Binder substitutions against an Acetivibrio Knr4/Smi1-like protein

The binder covers a surface made mostly of loops on a Knr4/Smi1-like domain-containing protein from Acetivibrio. Acidic side chains and glycine-rich backbone lie across it, with helical segments at the edges. All structures and binding effects here are computed, and none is measured.

Target sequence: MDYKEQILKLIQDYGEEDDFTGVSNSANILKVEEMLGLKLPKSYKWFIENYGHGGINGVEVYGISKADIPSCVRHTNNYRQYGLPVELVVIENCDEWLYCIDTGKMVDDECPIVRWDKNSKSTFLSFNNFYEYLYNRFNDNID

Starting 75-residue minibinder: SSSSSSSTPAALARALAAGLTRAEFFEKVRIGKKAERFLEENPNGKDYEGEQKQYEIAKKAGLKDYEEIFAKKLQ

The binder lays its second helix, including positions 22 to 41, across this surface, and its N-terminal region adds further contacts. Substitutions are always in the binder. Each variant is made from and compared with the reference, the best design so far, initially the starting sequence.

1. R22Y/K34N makes predicted binding much weaker. In the reference, binder R22 hydrogen-bonds to the backbone of target N141, while K34 forms salt bridges with target D18 and D19. The variant cannot be placed reliably. Removing positive charge beside acidic loops is a plausible cause, though neither substitution is tested alone.

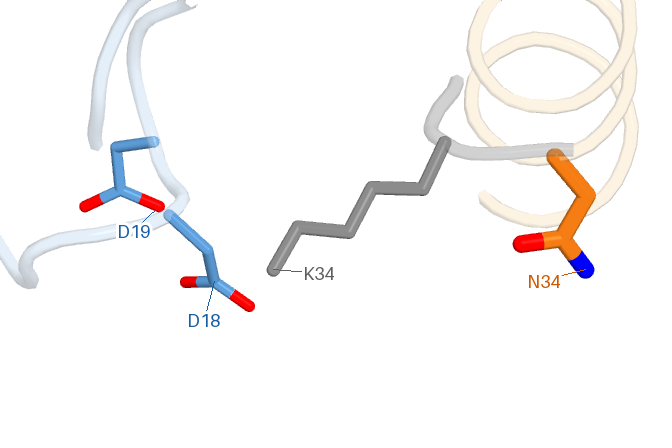
K34N beside target D18 and D19, with the old side chain gray, the new one orange and target residues blue. Here and below, any dashes link polar atoms that lie close in one sampled model; some don't hold up in repeat predictions, and the text doesn't count them.

2. With S2P/F26Y, predicted binding is much stronger, and the variant becomes the reference. Binder F26 rests against target N57, G58 and N141; tyrosine keeps only the N141 contact but adds a hydrogen bond to it. A hydroxyl plausibly suits this amide neighbor. Position 2 has no steady contact before or after, yet the proline may share the credit.

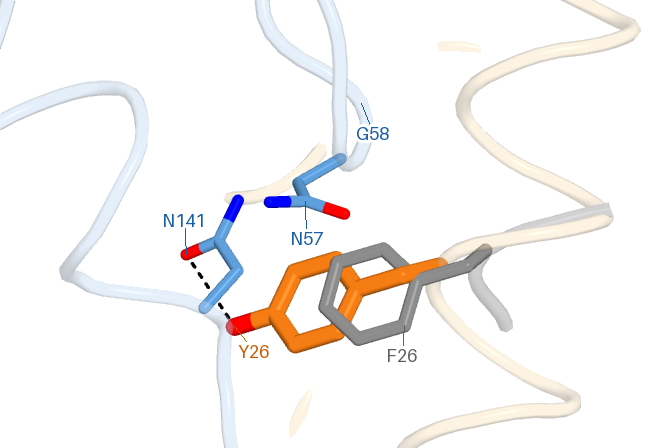
F26Y with target N57, G58 and N141.

3. R30H gives stronger predicted binding and is carried forward. The arginine's salt bridges with target E16 and D19 give way to hydrogen bonds with target E60 and the G55 backbone, plus packing against I56 and G58. A compact polar ring appears to suit the exposed backbone of this loop better than a long charged chain does.

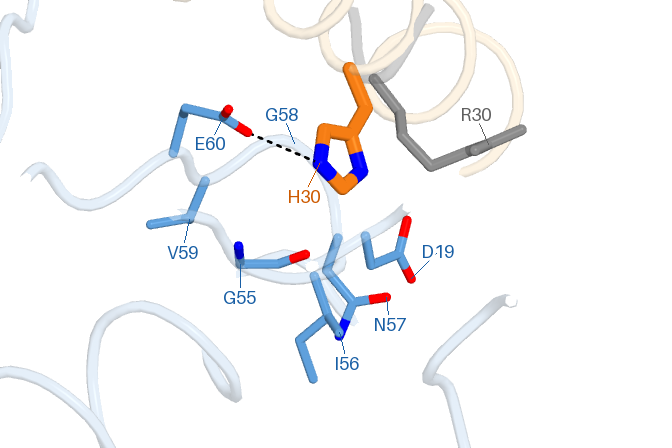
R30H with target D19 and the loop from G55 to E60.

4. Predicted binding is much weaker for R22Y/E41L, which has no dependable pose. In the reference, binder R22 now hydrogen-bonds to the backbone of target D140, and E41 to that of target K66. Leucine's side chain cannot hydrogen-bond, but the tyrosine could equally be responsible.

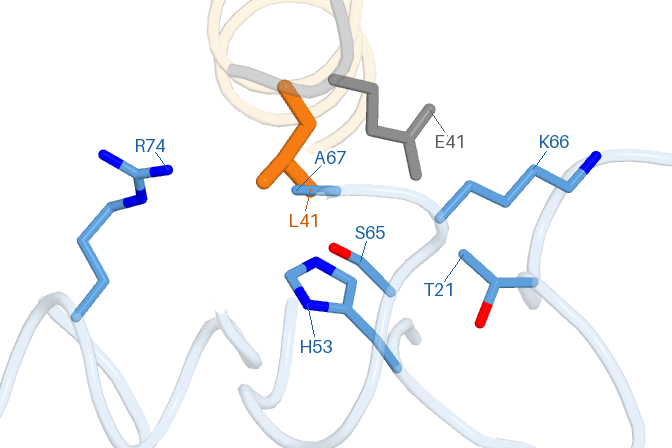
E41L laid onto the earlier design's pose, near target S65, K66 and A67.

5. R22K/I69Q also weakens predicted binding greatly. Lysine keeps the charge and the bond to the target D140 backbone, and adds one to the I142 backbone. Binder position 69, in the fourth helix, makes no steady contact either way. Binder H30 changes partners, but the contacts do not explain so large a loss.

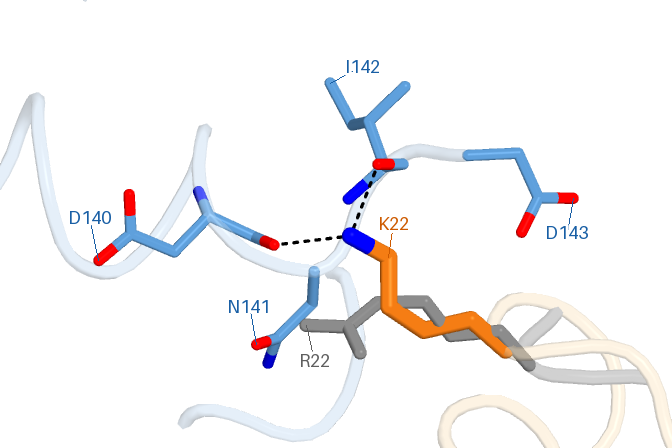
R22K with target D140, N141, I142 and D143.

6. E40H/E41Y leaves predicted binding much weaker, with no trustworthy placement. Binder E40 in the reference makes a salt bridge with target R74 and a hydrogen bond with H75, while E41 lies along target S65, K66 and A67. Replacing both carboxylates with rings probably suits this more basic end of the site poorly.

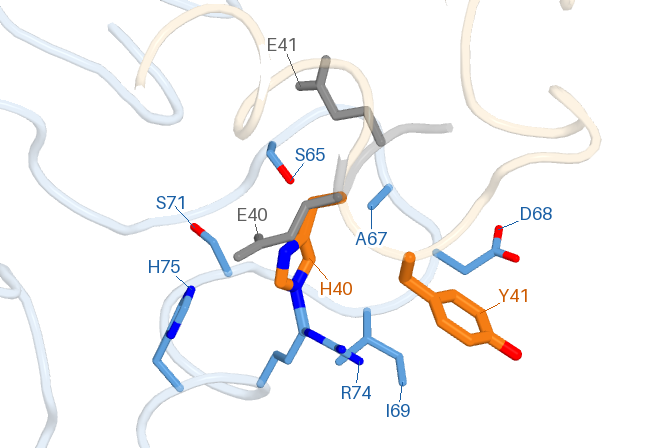
E40H/E41Y near target S65, A67, R74 and H75.

7. For R22Y/K34H, predicted binding is far weaker and the pose is uncertain. The arginine that reaches the target D140 backbone is gone, as is the lysine that pairs with target D18 and D19. Histidine is shorter and mostly neutral, so likely a poor stand-in, but R22Y again prevents a separate judgment of position 34.

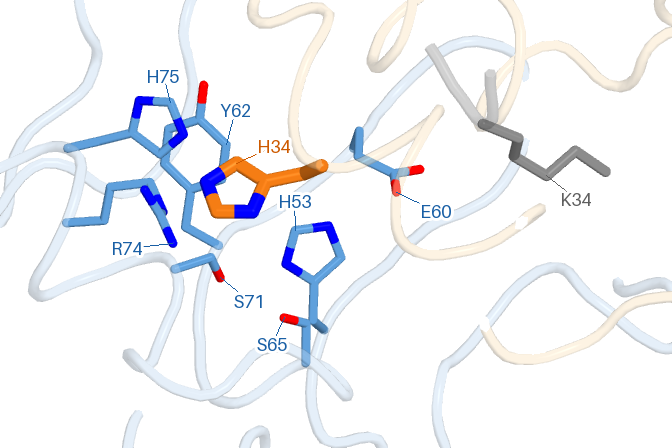
K34H laid onto the earlier design's pose, with target H53, E60, Y62 and S65.

8. R22L/Y26F produces much weaker predicted binding, and no reliable complex emerges. It removes the groups that hydrogen-bond to the target D140 backbone and to N141. The starting design holds a pose with F26, which casts suspicion on the leucine without isolating it.

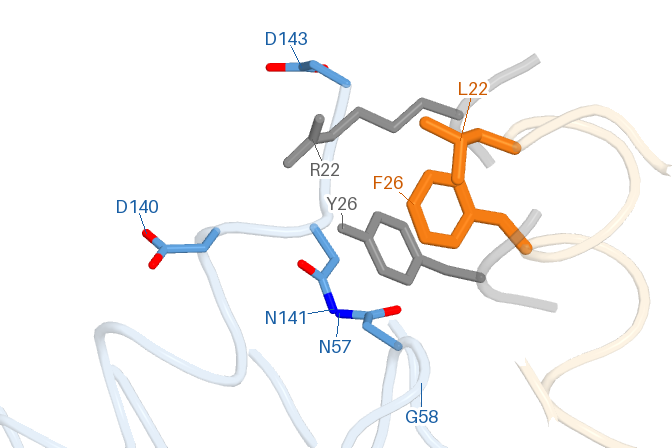
R22L/Y26F laid onto the earlier design's pose, near target N57, G58, D140 and N141.

9. Under R22H/R37A, predicted binding is much weaker, again without a settled pose. Binder R37 in the reference bonds to the backbone of target D18, lies against T21 and H53, and forms a salt bridge with E60. Alanine has neither the reach nor the charge for this, although the change at 22 may contribute too.

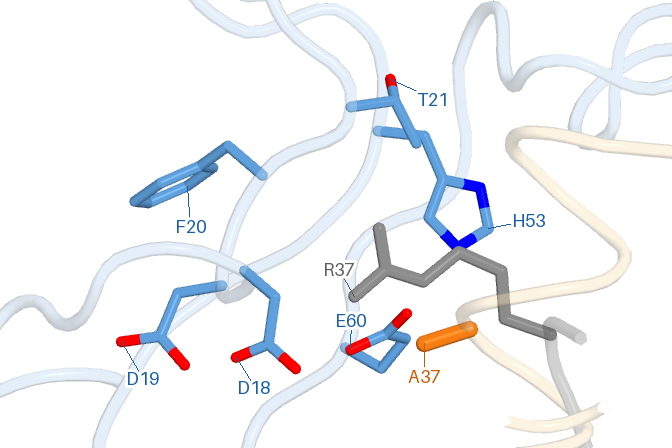
R37A laid onto the earlier design's pose, with target D18, T21, H53 and E60.

10. P9M/Y26H weakens predicted binding sharply. Histidine still touches target N141 but lacks tyrosine's hydrogen bond, perhaps because it is shorter. Position 9 has no steady contact in either design, yet nearby binder S6 loses its bond to target D95 and T8 its contact with target E96. Either substitution could matter.

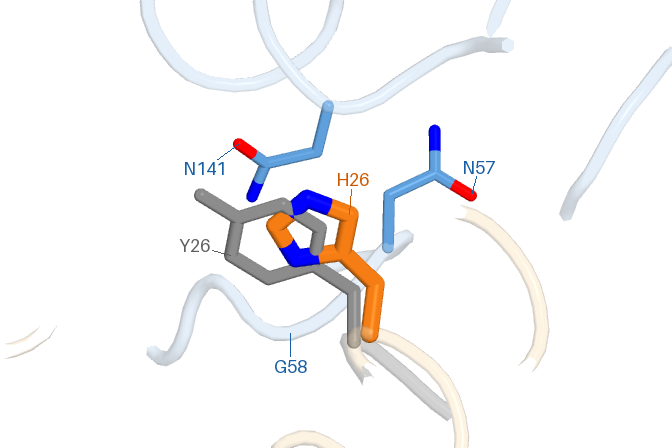
Y26H with target N57, G58 and N141.

11. Predicted binding is stronger with E41D/E51L, which becomes the reference. Glutamate at 41 bonds to the backbone of target K66; aspartate keeps that bond and adds bonds to S65 and the A67 backbone. The shorter chain seems to seat its carboxylate better in this loop, though L51, without steady target contact, may also help. Elsewhere, binder K34 gains a salt bridge with target E16, and H30 switches its hydrogen bonds to target D19 and the G58 backbone.

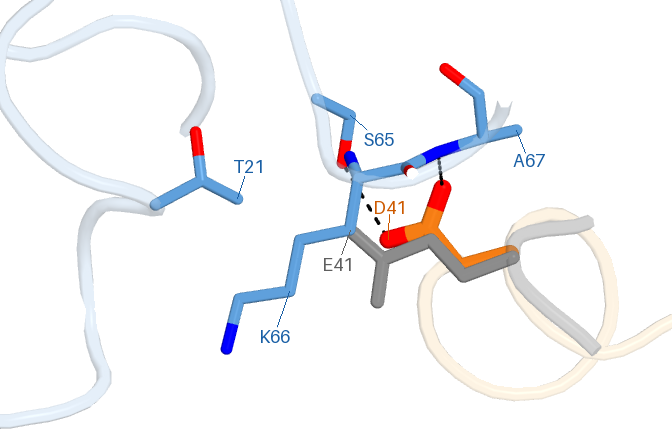
E41D with target T21, S65, K66 and A67.

12. K33L/D41E makes predicted binding far weaker and leaves the placement unresolved. Binder K33 in the reference lies against target E60 and bonds to the N93 backbone, a bond leucine cannot make. Earlier references hold a pose with E41, so the lysine's loss is the likelier cause, though unproven.

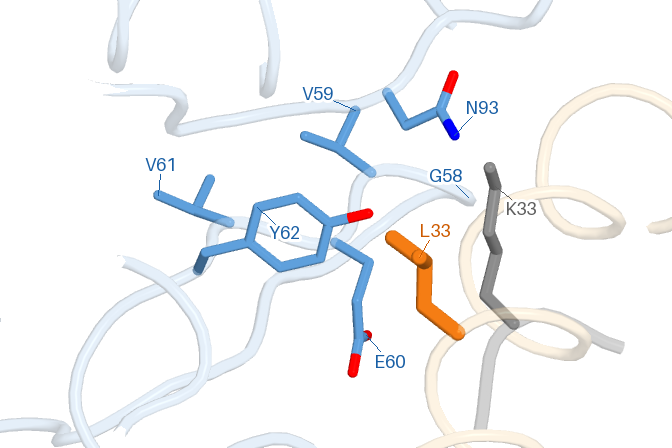
K33L laid onto the earlier design's pose, near target G58, E60 and N93.

13. R37T alone yields much weaker predicted binding. Threonine hydrogen-bonds to target H53 and E60, but loses arginine's bonds to the D18 and D19 backbones, its T21 contact and its E60 salt bridge. A short polar group apparently cannot replace a long cation spanning these loops.

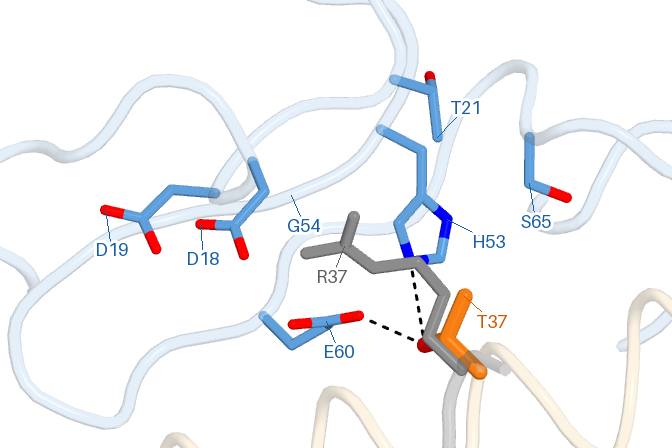
R37T with target D18, D19, T21, H53 and E60.

14. With R37E, predicted binding is again much weaker, and no credible pose remains. A carboxylate replaces the group that donates hydrogen bonds to the target D18 and D19 backbones and pairs with E60. Repulsion from these acidic neighbors probably compounds the lost contacts.

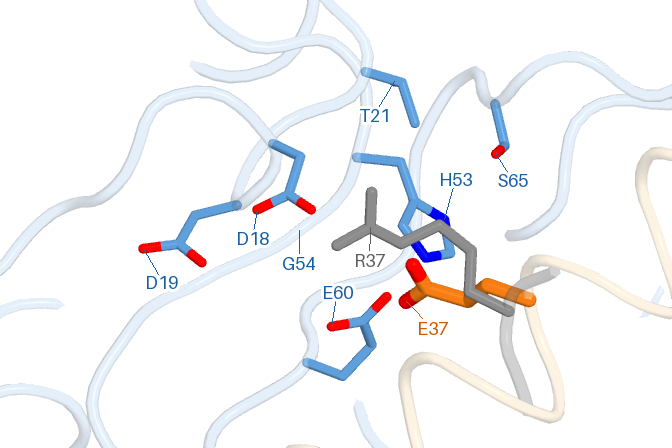
R37E laid onto the earlier design's pose, with target D18, D19, H53 and E60.

15. A23K/Y26E brings much weaker predicted binding. Position 23 makes no steady contact. Glutamate touches target N141, as does Y26, which in this reference no longer shows a hydrogen bond there. Binder K34 loses its bridge to target E16. The contacts explain little, though trading a broad ring for an acid on an acidic surface may be costly.

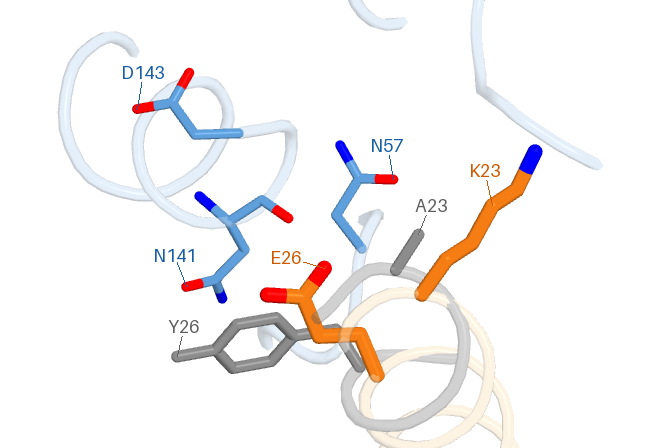
A23K/Y26E with target N57, N141 and D143.

16. Predicted binding is far weaker for V29I/R37F. Isoleucine only grazes target G58, against which valine sits. Phenylalanine lies against target T21, H53 and S65 but supplies none of arginine's hydrogen bonds or charge. This fits the other results at 37, where bulk alone seems insufficient, although V29I may add to the loss.

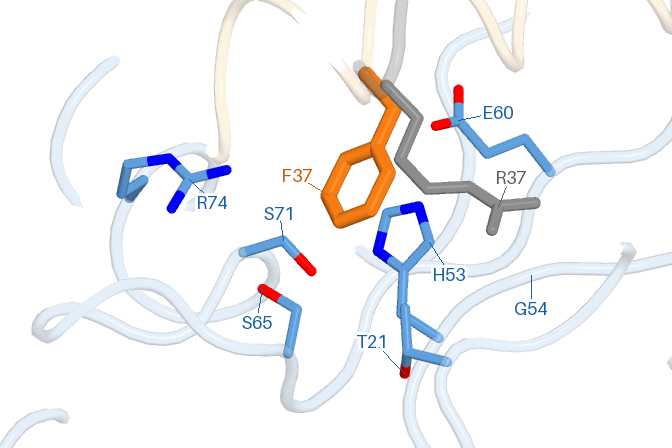
R37F with target T21, H53, E60 and S65.

17. D41H by itself leaves predicted binding much weaker, with no secure pose. Aspartate bonds to target S65 and the K66 and A67 backbones. A larger, mostly neutral ring probably cannot reproduce that arrangement, consistent with the results for variants carrying leucine or tyrosine here.

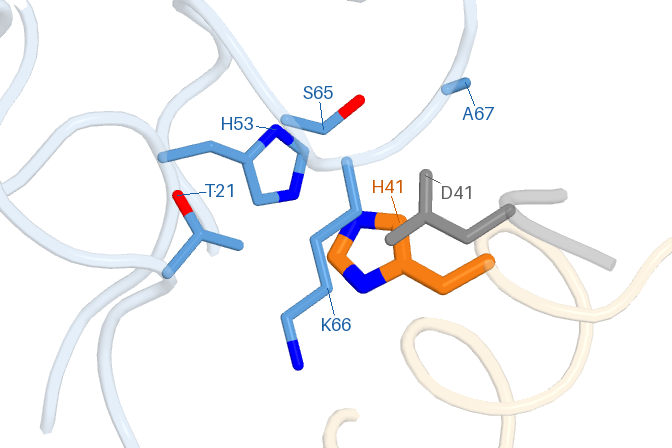
D41H near target S65, K66 and A67.

18. H30N/K33H results in much weaker predicted binding. Asparagine keeps the bond to the target G58 backbone but loses the D19 bond and the packing against I56 and G58. Histidine at 33 touches target G58, V59 and E60 without bonding to N93. Binder K34 and R37 also lose their bridges to target E16 and E60, respectively, so the cost appears spread along the helix.

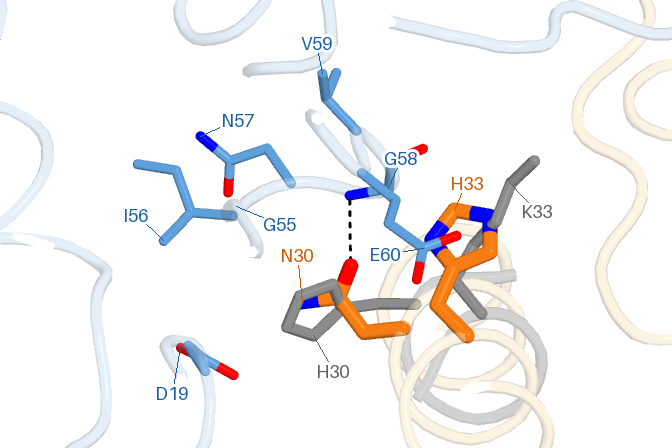
H30N/K33H with target D19, I56, G58, V59 and E60.

The best design overall is variant 11, carrying S2P/F26Y/R30H/E41D/E51L. Its interface is confidently modelled, and its predicted binding is much stronger than that of the starting design.

Final sequence: SPSSSSSTPAALARALAAGLTRAEFYEKVHIGKKAERFLEDNPNGKDYEGLQKQYEIAKKAGLKDYEEIFAKKLQ

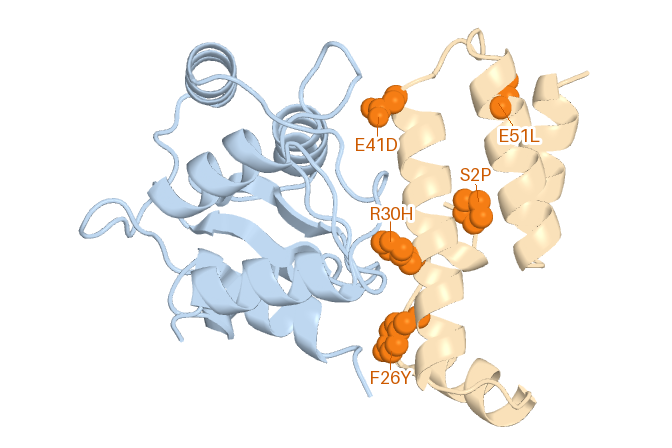
The final complex, with the target pale blue, the binder pale orange and side chains that differ from the start as orange spheres.

The predictions favor a helix with long positive side chains in the middle and acids toward its C-terminal end. Binder R37 has the clearest support, spanning target D18, D19, H53 and E60. K34 pairs with target E16, D18 and D19, and K33 reaches target E60 and N93. Against the target's glycine-rich loop, histidine is preferred to arginine at binder position 30, with V29 alongside. Tyrosine appears to suit position 26, against target N141. A short carboxylate at 41 fits the target's S65 to A67 loop, while binder E40 bonds to target H75.

The predictions argue against short, acidic or purely hydrophobic residues at 37, and against bulky neutral ones at 41. Keeping R22, K33 and K34 is prudent, since every variant replacing one fares much worse, although each of those variants carries a second substitution. The separate value of P2 and L51 remains unknown.